# Reading a minibinder interface on a Pyrococcus phosphoesterase

The starting design is an 86-residue minibinder that lays two helices against its target, a calcineurin-like phosphoesterase domain-containing protein from Pyrococcus.

Target sequence: MLFHRKIKVPDCVFKAEKRVLHVSDTPVSFYRTFDEILNLIKPDIIIHTGDLADDIKLERKPWLKKEYENALIKFKNIIRGRIVYLVPGNEDDKEIIREILGRDVILVNPGTIIEIYGRTFALGHKPEDVKGKEAEFKLYGHDPKSLFPFNGIHAIHIILFPEWKVVKIRYPSWVNYDRGYRIFRGL

Starting design: SSSSGGSSSEERERKARLRMINKLYEATYKYLLKMQKRMEAAGASDGEIQRFIDRILDIFLAVLASGDLAIMEAFYAFLLAGINSR

Backbone model:
């Protein structure tokens, strides 16, 4: 196992032929760490299951539109040259995403099933978007309380091919505080 | 296109695996909800509950990665026994 400063990554990740990285509900304060993770792991495909700048509560605070736009420019720079599937979340603005990231991400509707490396992926933001979908991998986020498998709030998931192996990488402990999830004890 | 015999058998196996995978997702979810409630009622700490949830999800991921229908069926039976327990 190789040790990075704050992130431990098992050796099997680096030995895999292809890597799909799943992340969700990313606060802007996480972007530097996210950039470090991407440079370390070098995933072939990134799947973001929504709420790109989660600490900016744009839905309730529309006056923070400029801050959201600035966050998306930072995100664009982090993901440049990479294949990114994005499911928009509740705190995302599709118009702003299209303007800033329209050439940088593949925007998909919640519940869409896609095929990656011969395997099926149901992509959602909420757990109900993926429940009951006929797919091998069901990726989502949004609900910190959901115990349905592959909740992207609980961990970054790296899916390795051809093995089908899934490696979980914990977010730094401060990420949940920056998401605003203080209503659960022990998170 | 492929021969009817080989293609038909492969497609049945693929569909059976997908049906089992969907059962595993739903059973894992139900199992964790029930066990979380039990652990809370028994006074388990948030840390103990989280470690248990993580362990079950790690098993789920390993079972999914196995690609083996028999292993999947065994885990499914384990989950159902827990869901149906008193």
């Amino acid at each position: 196992m190789l040790f990075h400063r704050k992130i431990k990554v098992p050796d099997c990740v680096f030995k895999a032929e292809k890597r799909v990285l799943h992340v969700s509900d990313t606060p802007v304060s996480f972007y530097r760490t996210f950039d470090e993770i991407l440079n370390l792991i070098k995933p072939d495909i990134i799947i973001h299951t929504g709420d790109l700048a989660d600490d900016i509560k744009l839905e309730r605070k529309p006056w923070l539109k400029k801050e959201y736009e600035n966050a998306l420019i930072k995100f664009k720079n982090i993901i440049r040259g990479r294949i990114v599937y994005l499911v928009p979340g509740n705190e995302d603005d599709k118009e702003i995403i299209r303007e800033i990231l329209g050439r940088d991400v593949i925007l998909v509707n919640p519940g869409t099933i896609i095929e990656i490396y011969g395997r099926t992926f149901a992509l959602g933001h909420k757990p109900e978007d993926v429940k009951g979908k006929e797919a091998e991998f069901k990726l989502y986020g949004h609900d910190p309380k959901s115990l349905f498998p592959f909740n992207g709030i609980h961990a970054i998931h790296i899916i390795l091919f051809p093995e089908w192996k899934v490696v979980k990488i914990r977010y730094p402990s401060w990420v949940n505080y920056d998401r605003g999830y203080r209503i659960f004890r022990g998170l | 296109s492929s021969s009817s015999g080989g293609s038909s058998s492969e497609e049945r196996e693929r569909k059976a695996r997908l049906r089992m995978i969907n059962k595993l997702y739903e059973a894992t979810y139900k199992y964790l909800l029930k066990m979380q409630k039990r652990m809370e009622a028994a006074g388990a700490s948030d840390g103990e509950i989280q470690r248990f949830i993580d362990r079950i999800l790690d098993i789920f991921l390993a079972v999914l990665a196995s690609g083996d229908l028999a292993i999947m069926e065994a885990f499914y039976a384990f989950l159902l026994a827990g869901i149906n327990s008193r």

Binder helix 1 runs along target loops containing Glu136 and Leu147 to Phe150. Helix 2 shares that second loop and reaches target strand residues Phe137, Val166 and Lys168.

All structures and binding effects here come from computer modelling, and none is measured. Each step makes a substitution in the working design, the best one so far.

## Along the two helices

Problem 1. Binder Leu18, in helix 1, rests against target Glu136. Is Leu18 to Gln tolerated without loss of affinity?

Solution. Yes, with predicted affinity about unchanged. Gln18 lies against target Glu134 and Ala135 and hydrogen-bonds to the Ala135 backbone. The new bond may only offset the packing given up. Leu18 stays.

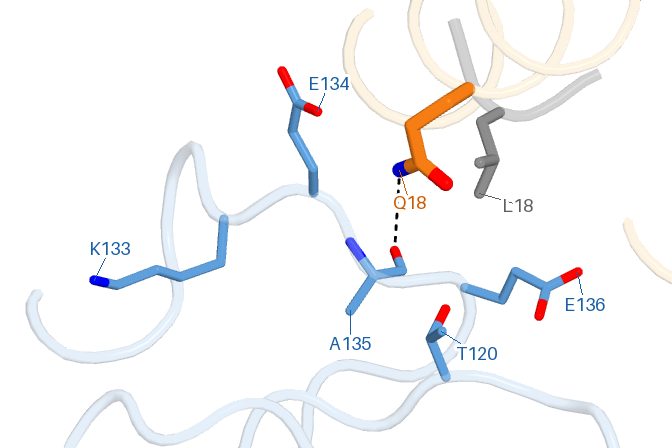
Leu18 to Gln near target Glu134, Ala135 and Glu136, with the old side chain gray, the new one orange and target residues blue. Dashes in these pictures mark polar contacts in a single prediction; a bond that most other predictions lack is treated as absent in the text.

Problem 2. Binder Leu57, in helix 2, touches target Pro149. After Leu57 to Met, how well does this binder bind?

Solution. Probably about as well as before, in the model. Methionine, similarly hydrophobic, keeps the proline contact. Binder Asp54 gains a salt bridge to target Arg170, while binder Asp58 loses its bridge to target Lys168. Leu57 stays.

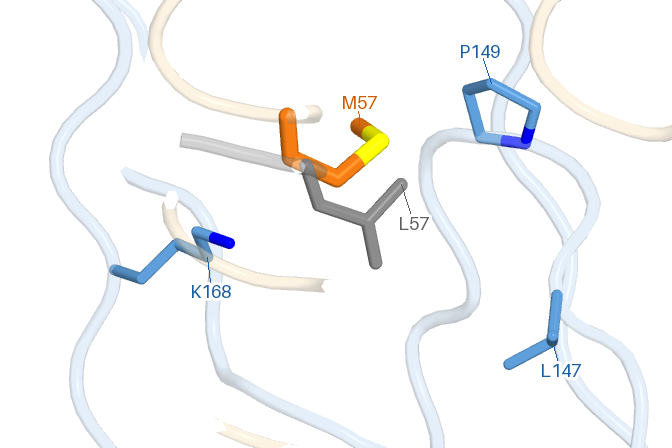
Leu57 to Met beside target Leu147, Pro149 and Lys168.

Problem 3. Binder Asp46, in helix 2, lies against target Arg185. Rate Asp46 to His as positive, negative, or null for affinity.

Solution. Null, by prediction. His46 has no lasting contact with the target, which suggests that the arginine contact contributes little. Asp46 is kept.

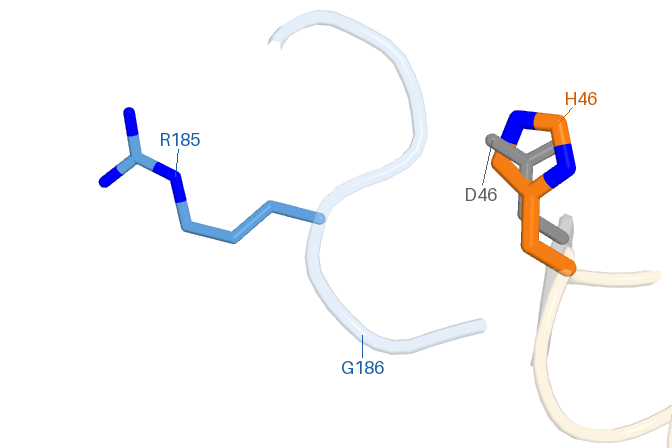
Asp46 to His near target Arg185 and Gly186.

Problem 4. Binder Leu64, in helix 2, nestles against target Phe137 and Phe150. Is Leu64 to Tyr tolerated without loss of affinity?

Solution. No, predicted affinity falls, and Leu64 stays. Tyr64 meets target Glu136, Phe137 and Trp164 and hydrogen-bonds to the Glu136 backbone, but leaves Phe150. Binder Thr28 and Leu57 also lose target Pro149, so the larger, more polar ring may disturb how the helices sit.

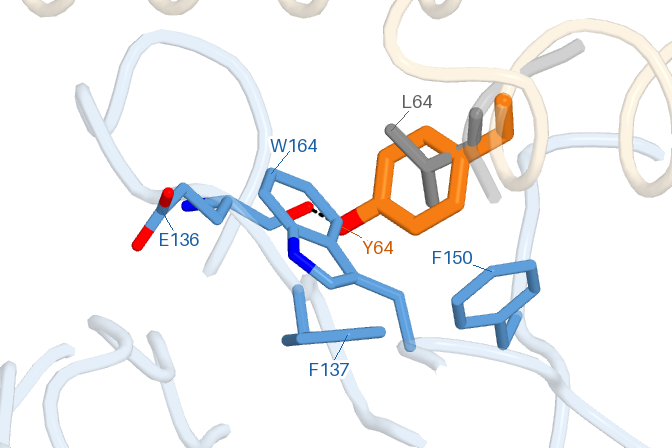
Leu64 to Tyr among target Glu136, Phe137, Phe150 and Trp164.

Problem 5. Binder Arg14, in helix 1, only grazes target Thr120. After Arg14 to Gly, how well does this binder bind?

Solution. It is expected to bind about as well as before. Gly14 makes no steady target contact, so the arginine seems dispensable for binding. The working design is unchanged.

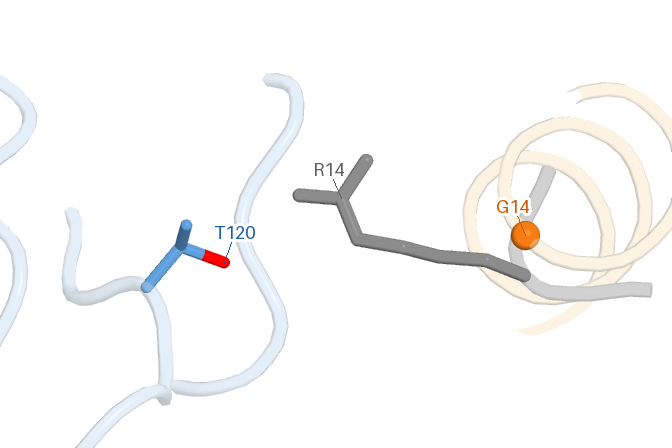
Arg14 to Gly near target Thr120.

Problem 6. Binder Tyr29, in helix 1, covers target Lys131, Leu147 and Phe148. Rate Tyr29 to Leu as positive, negative, or null for affinity.

Solution. Most likely null, as computed. Leu29 loses the lysine but keeps both hydrophobic partners. Binder Lys15 gains a salt bridge to target Glu134, and binder Asn22 hydrogen-bonds to the target Gly132 backbone, perhaps compensating. Tyr29 stays.

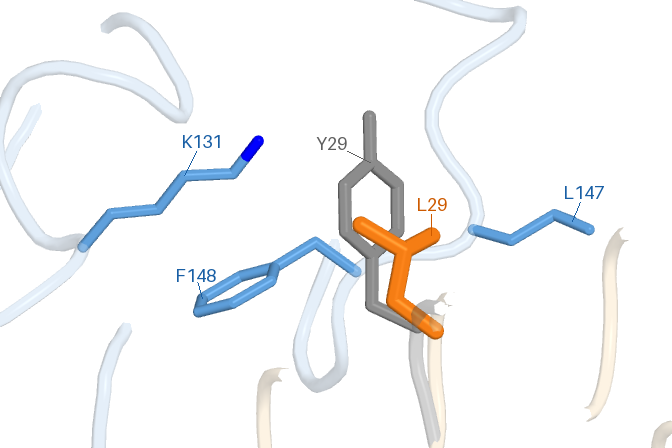
Tyr29 to Leu beside target Lys131, Leu147 and Phe148.

Problem 7. Binder Ser9, at the start of helix 1, has no regular target partner. Is Ser9 to Pro tolerated without loss of affinity?

Solution. Yes, modelled affinity holds about level. Pro9 also stays clear of the target, and a helix's first turn usually accommodates proline. Ser9 is kept.

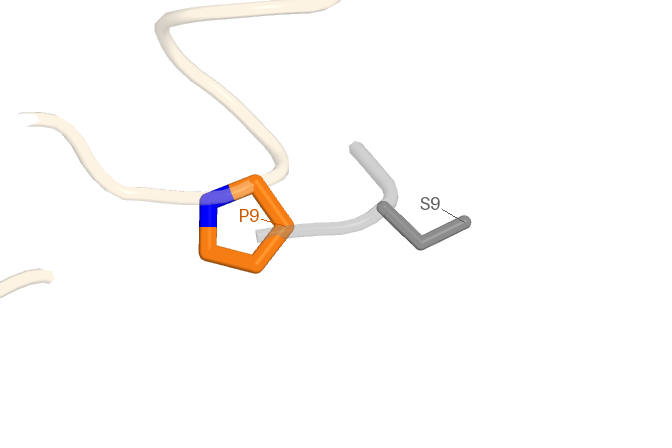
Ser9 to Pro, with no target residue close enough to draw.

## Helix 2 and the loop after it

Problem 8. Binder Phe60 leans on target Pro149. After Phe60 to Arg, how well does this binder bind?

Solution. Far less well, the model predicts, and Phe60 stays. No reliable placement of the binder emerges, so new contacts cannot be read. Aromatic rings pair well with proline, and a charged, flexible chain is probably a poor replacement.

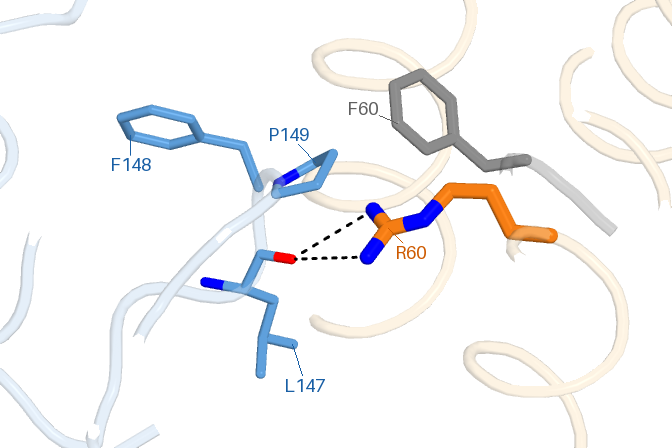
Phe60 to Arg near target Leu147, Phe148 and Pro149.

Problem 9. Binder Phe60 still rests on target Pro149. Rate Phe60 to Pro as positive, negative, or null for affinity.

Solution. Strongly negative, by prediction. Pro60 has no steady target contact, and binder Leu64 loses target Phe137 and Phe150, although some contacts form elsewhere. Like arginine, proline removes the aromatic ring, and it may also distort the helix. Phe60 remains.

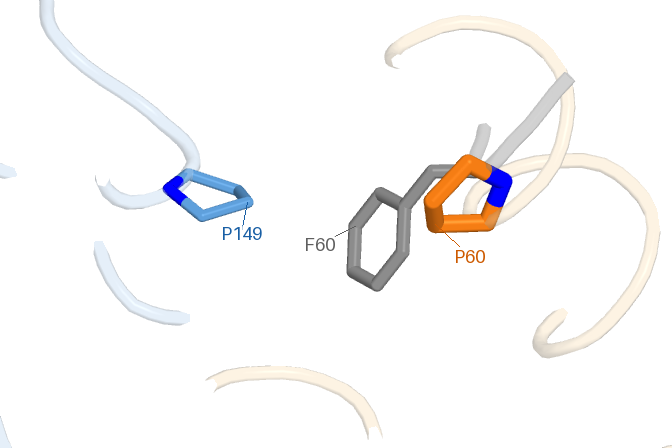
Phe60 to Pro near target Pro149.

Problem 10. Binder Asp46 adjoins target Arg185. Is Asp46 to Thr tolerated without loss of affinity?

Solution. Yes, computed affinity hardly moves. Threonine, like histidine, lets go of the arginine, again suggesting that a negative charge is optional here. Asp46 stays.

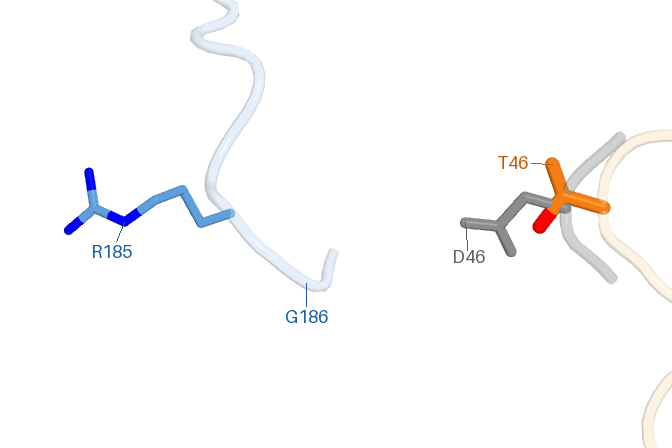
Asp46 to Thr near target Arg185 and Gly186.

Problem 11. Binder Gly67, in the loop after helix 2, has no lasting target contact. After Gly67 to Gln, how well does this binder bind?

Solution. Probably better than before, in the model. Gln67 settles against target Trp164, and binder Leu18 picks up target Glu134. The added side chain likely extends the interface over a ring that glycine cannot reach. Gln67 joins the working design.

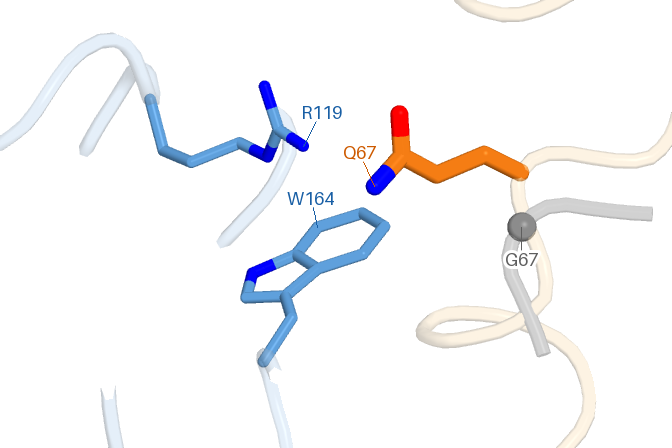
Gly67 to Gln beside target Arg119 and Trp164.

Problem 12. Binder Gln67 now lies on target Trp164. Rate Gln67 to Ile as positive, negative, or null for affinity.

Solution. Negative, as predicted by the model. Ile67 also touches the tryptophan, so that contact alone is not enough. Binder Phe60 gains target Phe150, but binder Leu64 loses target Phe137. A branched, apolar side chain may suit this loop less than flexible, polar glutamine, which stays.

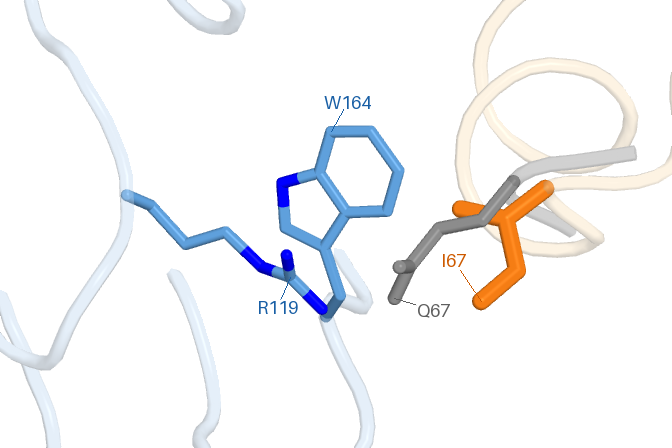
Gln67 to Ile beside target Arg119 and Trp164.

## Helix 1 and the acidic loop

Problem 13. In the working design, binder Leu18 touches target Glu134 and Ala135. Is Leu18 to Tyr tolerated without loss of affinity?

Solution. Yes, with little predicted change. Tyr18 keeps both partners and hydrogen-bonds to target Thr120. Other gains near the loop come with losses, including binder Ile21 on target Glu136 and binder Ile53 on target Leu147, and these may cancel. Leu18 stays.

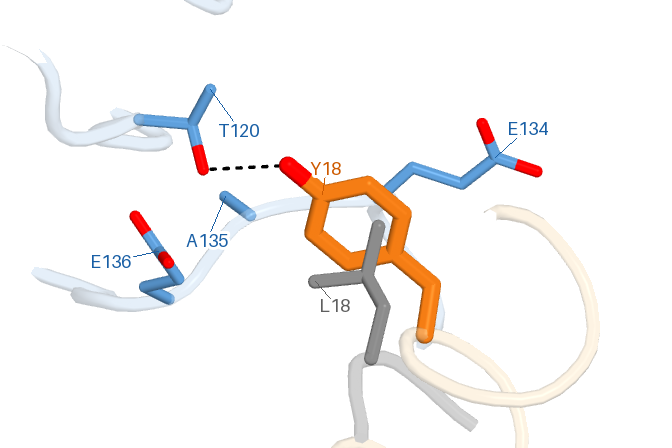
Leu18 to Tyr near target Thr120, Glu134, Ala135 and Glu136.

Problem 14. Binder Leu18 again starts against target Glu134 and Ala135. After Leu18 to Ile, how well does this binder bind?

Solution. About as well as before, by prediction. Ile18 merely brushes target Glu134 and Glu136, while binder Arg17 gains a salt bridge to that Glu136. With Gln, Tyr and Ile all comparable, close packing here seems unnecessary. Leu18 is kept.

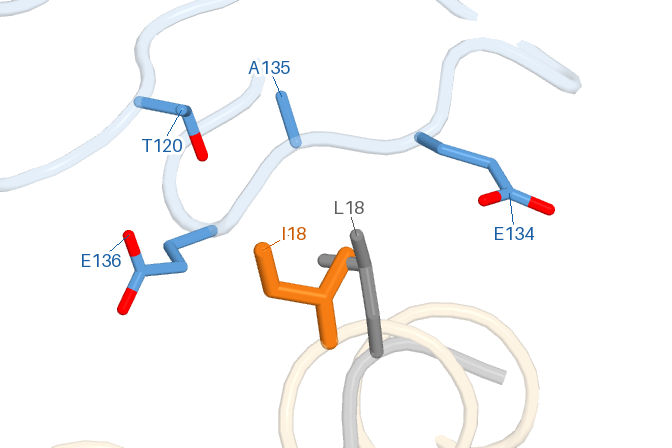
Leu18 to Ile near target Glu134, Ala135 and Glu136.

## Around the hydrophobic patch

Problem 15. Binder Leu57 sits on target Pro149. Rate Leu57 to Phe as positive, negative, or null for affinity.

Solution. Null, most likely, in the model. Phe57 keeps the proline and also reaches target Lys168. As with methionine, hydrophobic cover seems to matter more than exact shape. Leu57 stays.

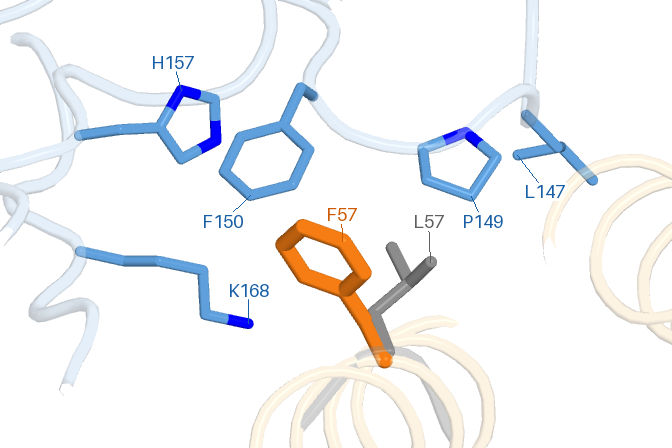
Leu57 to Phe near target Pro149, Phe150 and Lys168.

Problem 16. In the working design, binder Leu64 contacts target Phe137. Is Leu64 to Lys tolerated without loss of affinity?

Solution. No, predicted affinity drops sharply, and the model cannot settle on a bound arrangement. Burying a charge among aromatic rings is probably costly. Together with tyrosine, this points to a preference for a medium-sized apolar residue. Leu64 remains.

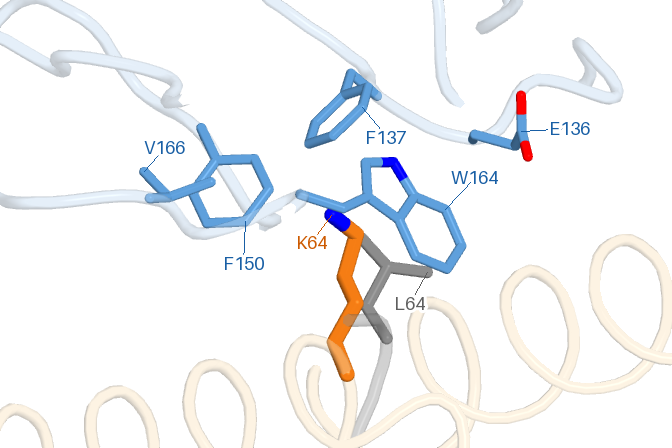
Leu64 to Lys among target Phe137, Phe150, Trp164 and Val166.

Problem 17. Binder Leu32, in helix 1, meets target Leu147. After Leu32 to Glu, how well does this binder bind?

Solution. Much as before, the model suggests. Glu32 still touches that leucine, plausibly through its carbon stem while the charge stays in water. Leu32 is kept.

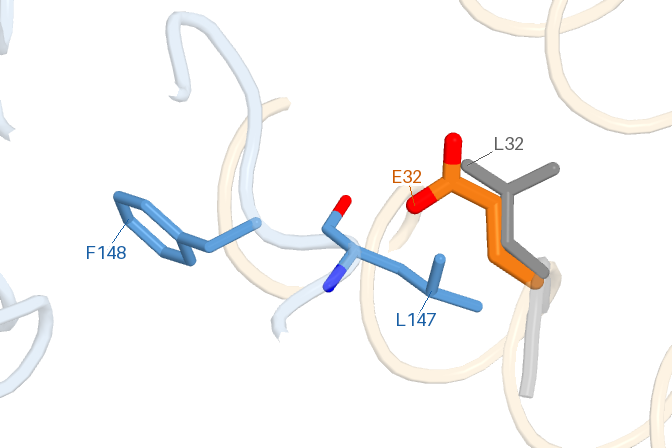
Leu32 to Glu beside target Leu147 and Phe148.

Problem 18. Binder Leu61, in helix 2, presses against target Phe150, Val166 and Lys168. Rate Leu61 to Tyr as positive, negative, or null for affinity.

Solution. Positive, by prediction. Tyr61 keeps these partners and adds a hydrogen bond to the target Phe150 backbone, while binder Tyr25 gains packing against target Glu136. The ring probably preserves the hydrophobic fit as its hydroxyl satisfies a backbone group. Tyr61 joins the working design.

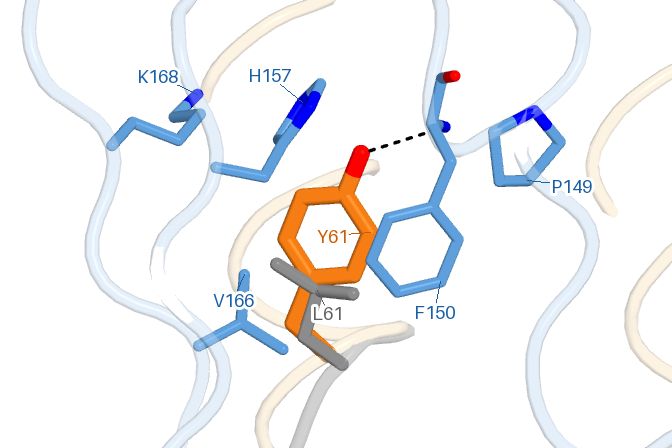
Leu61 to Tyr near target Phe150, Val166 and Lys168.

## What this target wants

The best design carries Gly67 to Gln and Leu61 to Tyr. It is predicted to bind far better than the start, with a confidently modelled interface.

Final design: SSSSGGSSSEERERKARLRMINKLYEATYKYLLKMQKRMEAAGASDGEIQRFIDRILDIFYAVLASQDLAIMEAFYAFLLAGINSR

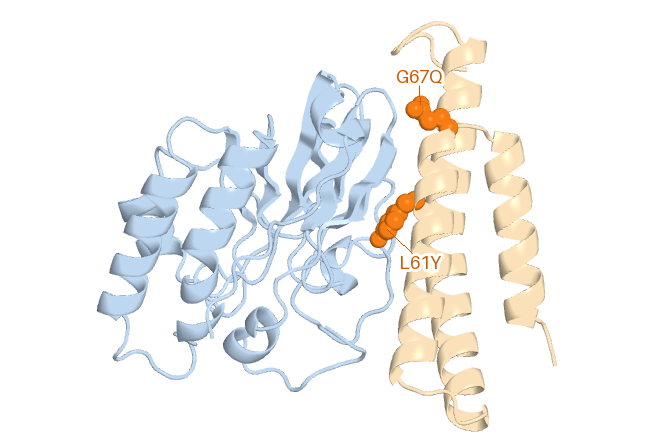
The final complex, with the target pale blue, the binder pale orange and side chains that differ from the start as orange spheres.

The predictions favor a hydrophobic face on helix 2, with aromatic Phe60 on target Pro149 and compact Leu64 against target Phe137, Phe150 and Trp164. They favor tyrosine at binder position 61, where it both packs and bonds to backbone. At position 67 they favor glutamine, which in the final model lies on target Trp164 and hydrogen-bonds to target Arg119.

On helix 1, Tyr25 bonds to the backbone of target Glu136 and Lys138, and Asn22 also bonds to that lysine. Neither is substituted, so their importance is inferred from structure alone. Binder positions 9, 14, 18, 32 and 46 accept the changes tried, and positions 29 and 57 accept other hydrophobic residues.

The predictions disfavor arginine or proline at binder position 60, lysine or tyrosine at 64, and isoleucine in place of Gln67. An extra hydrogen bond appears to help only when the surrounding hydrophobic packing survives.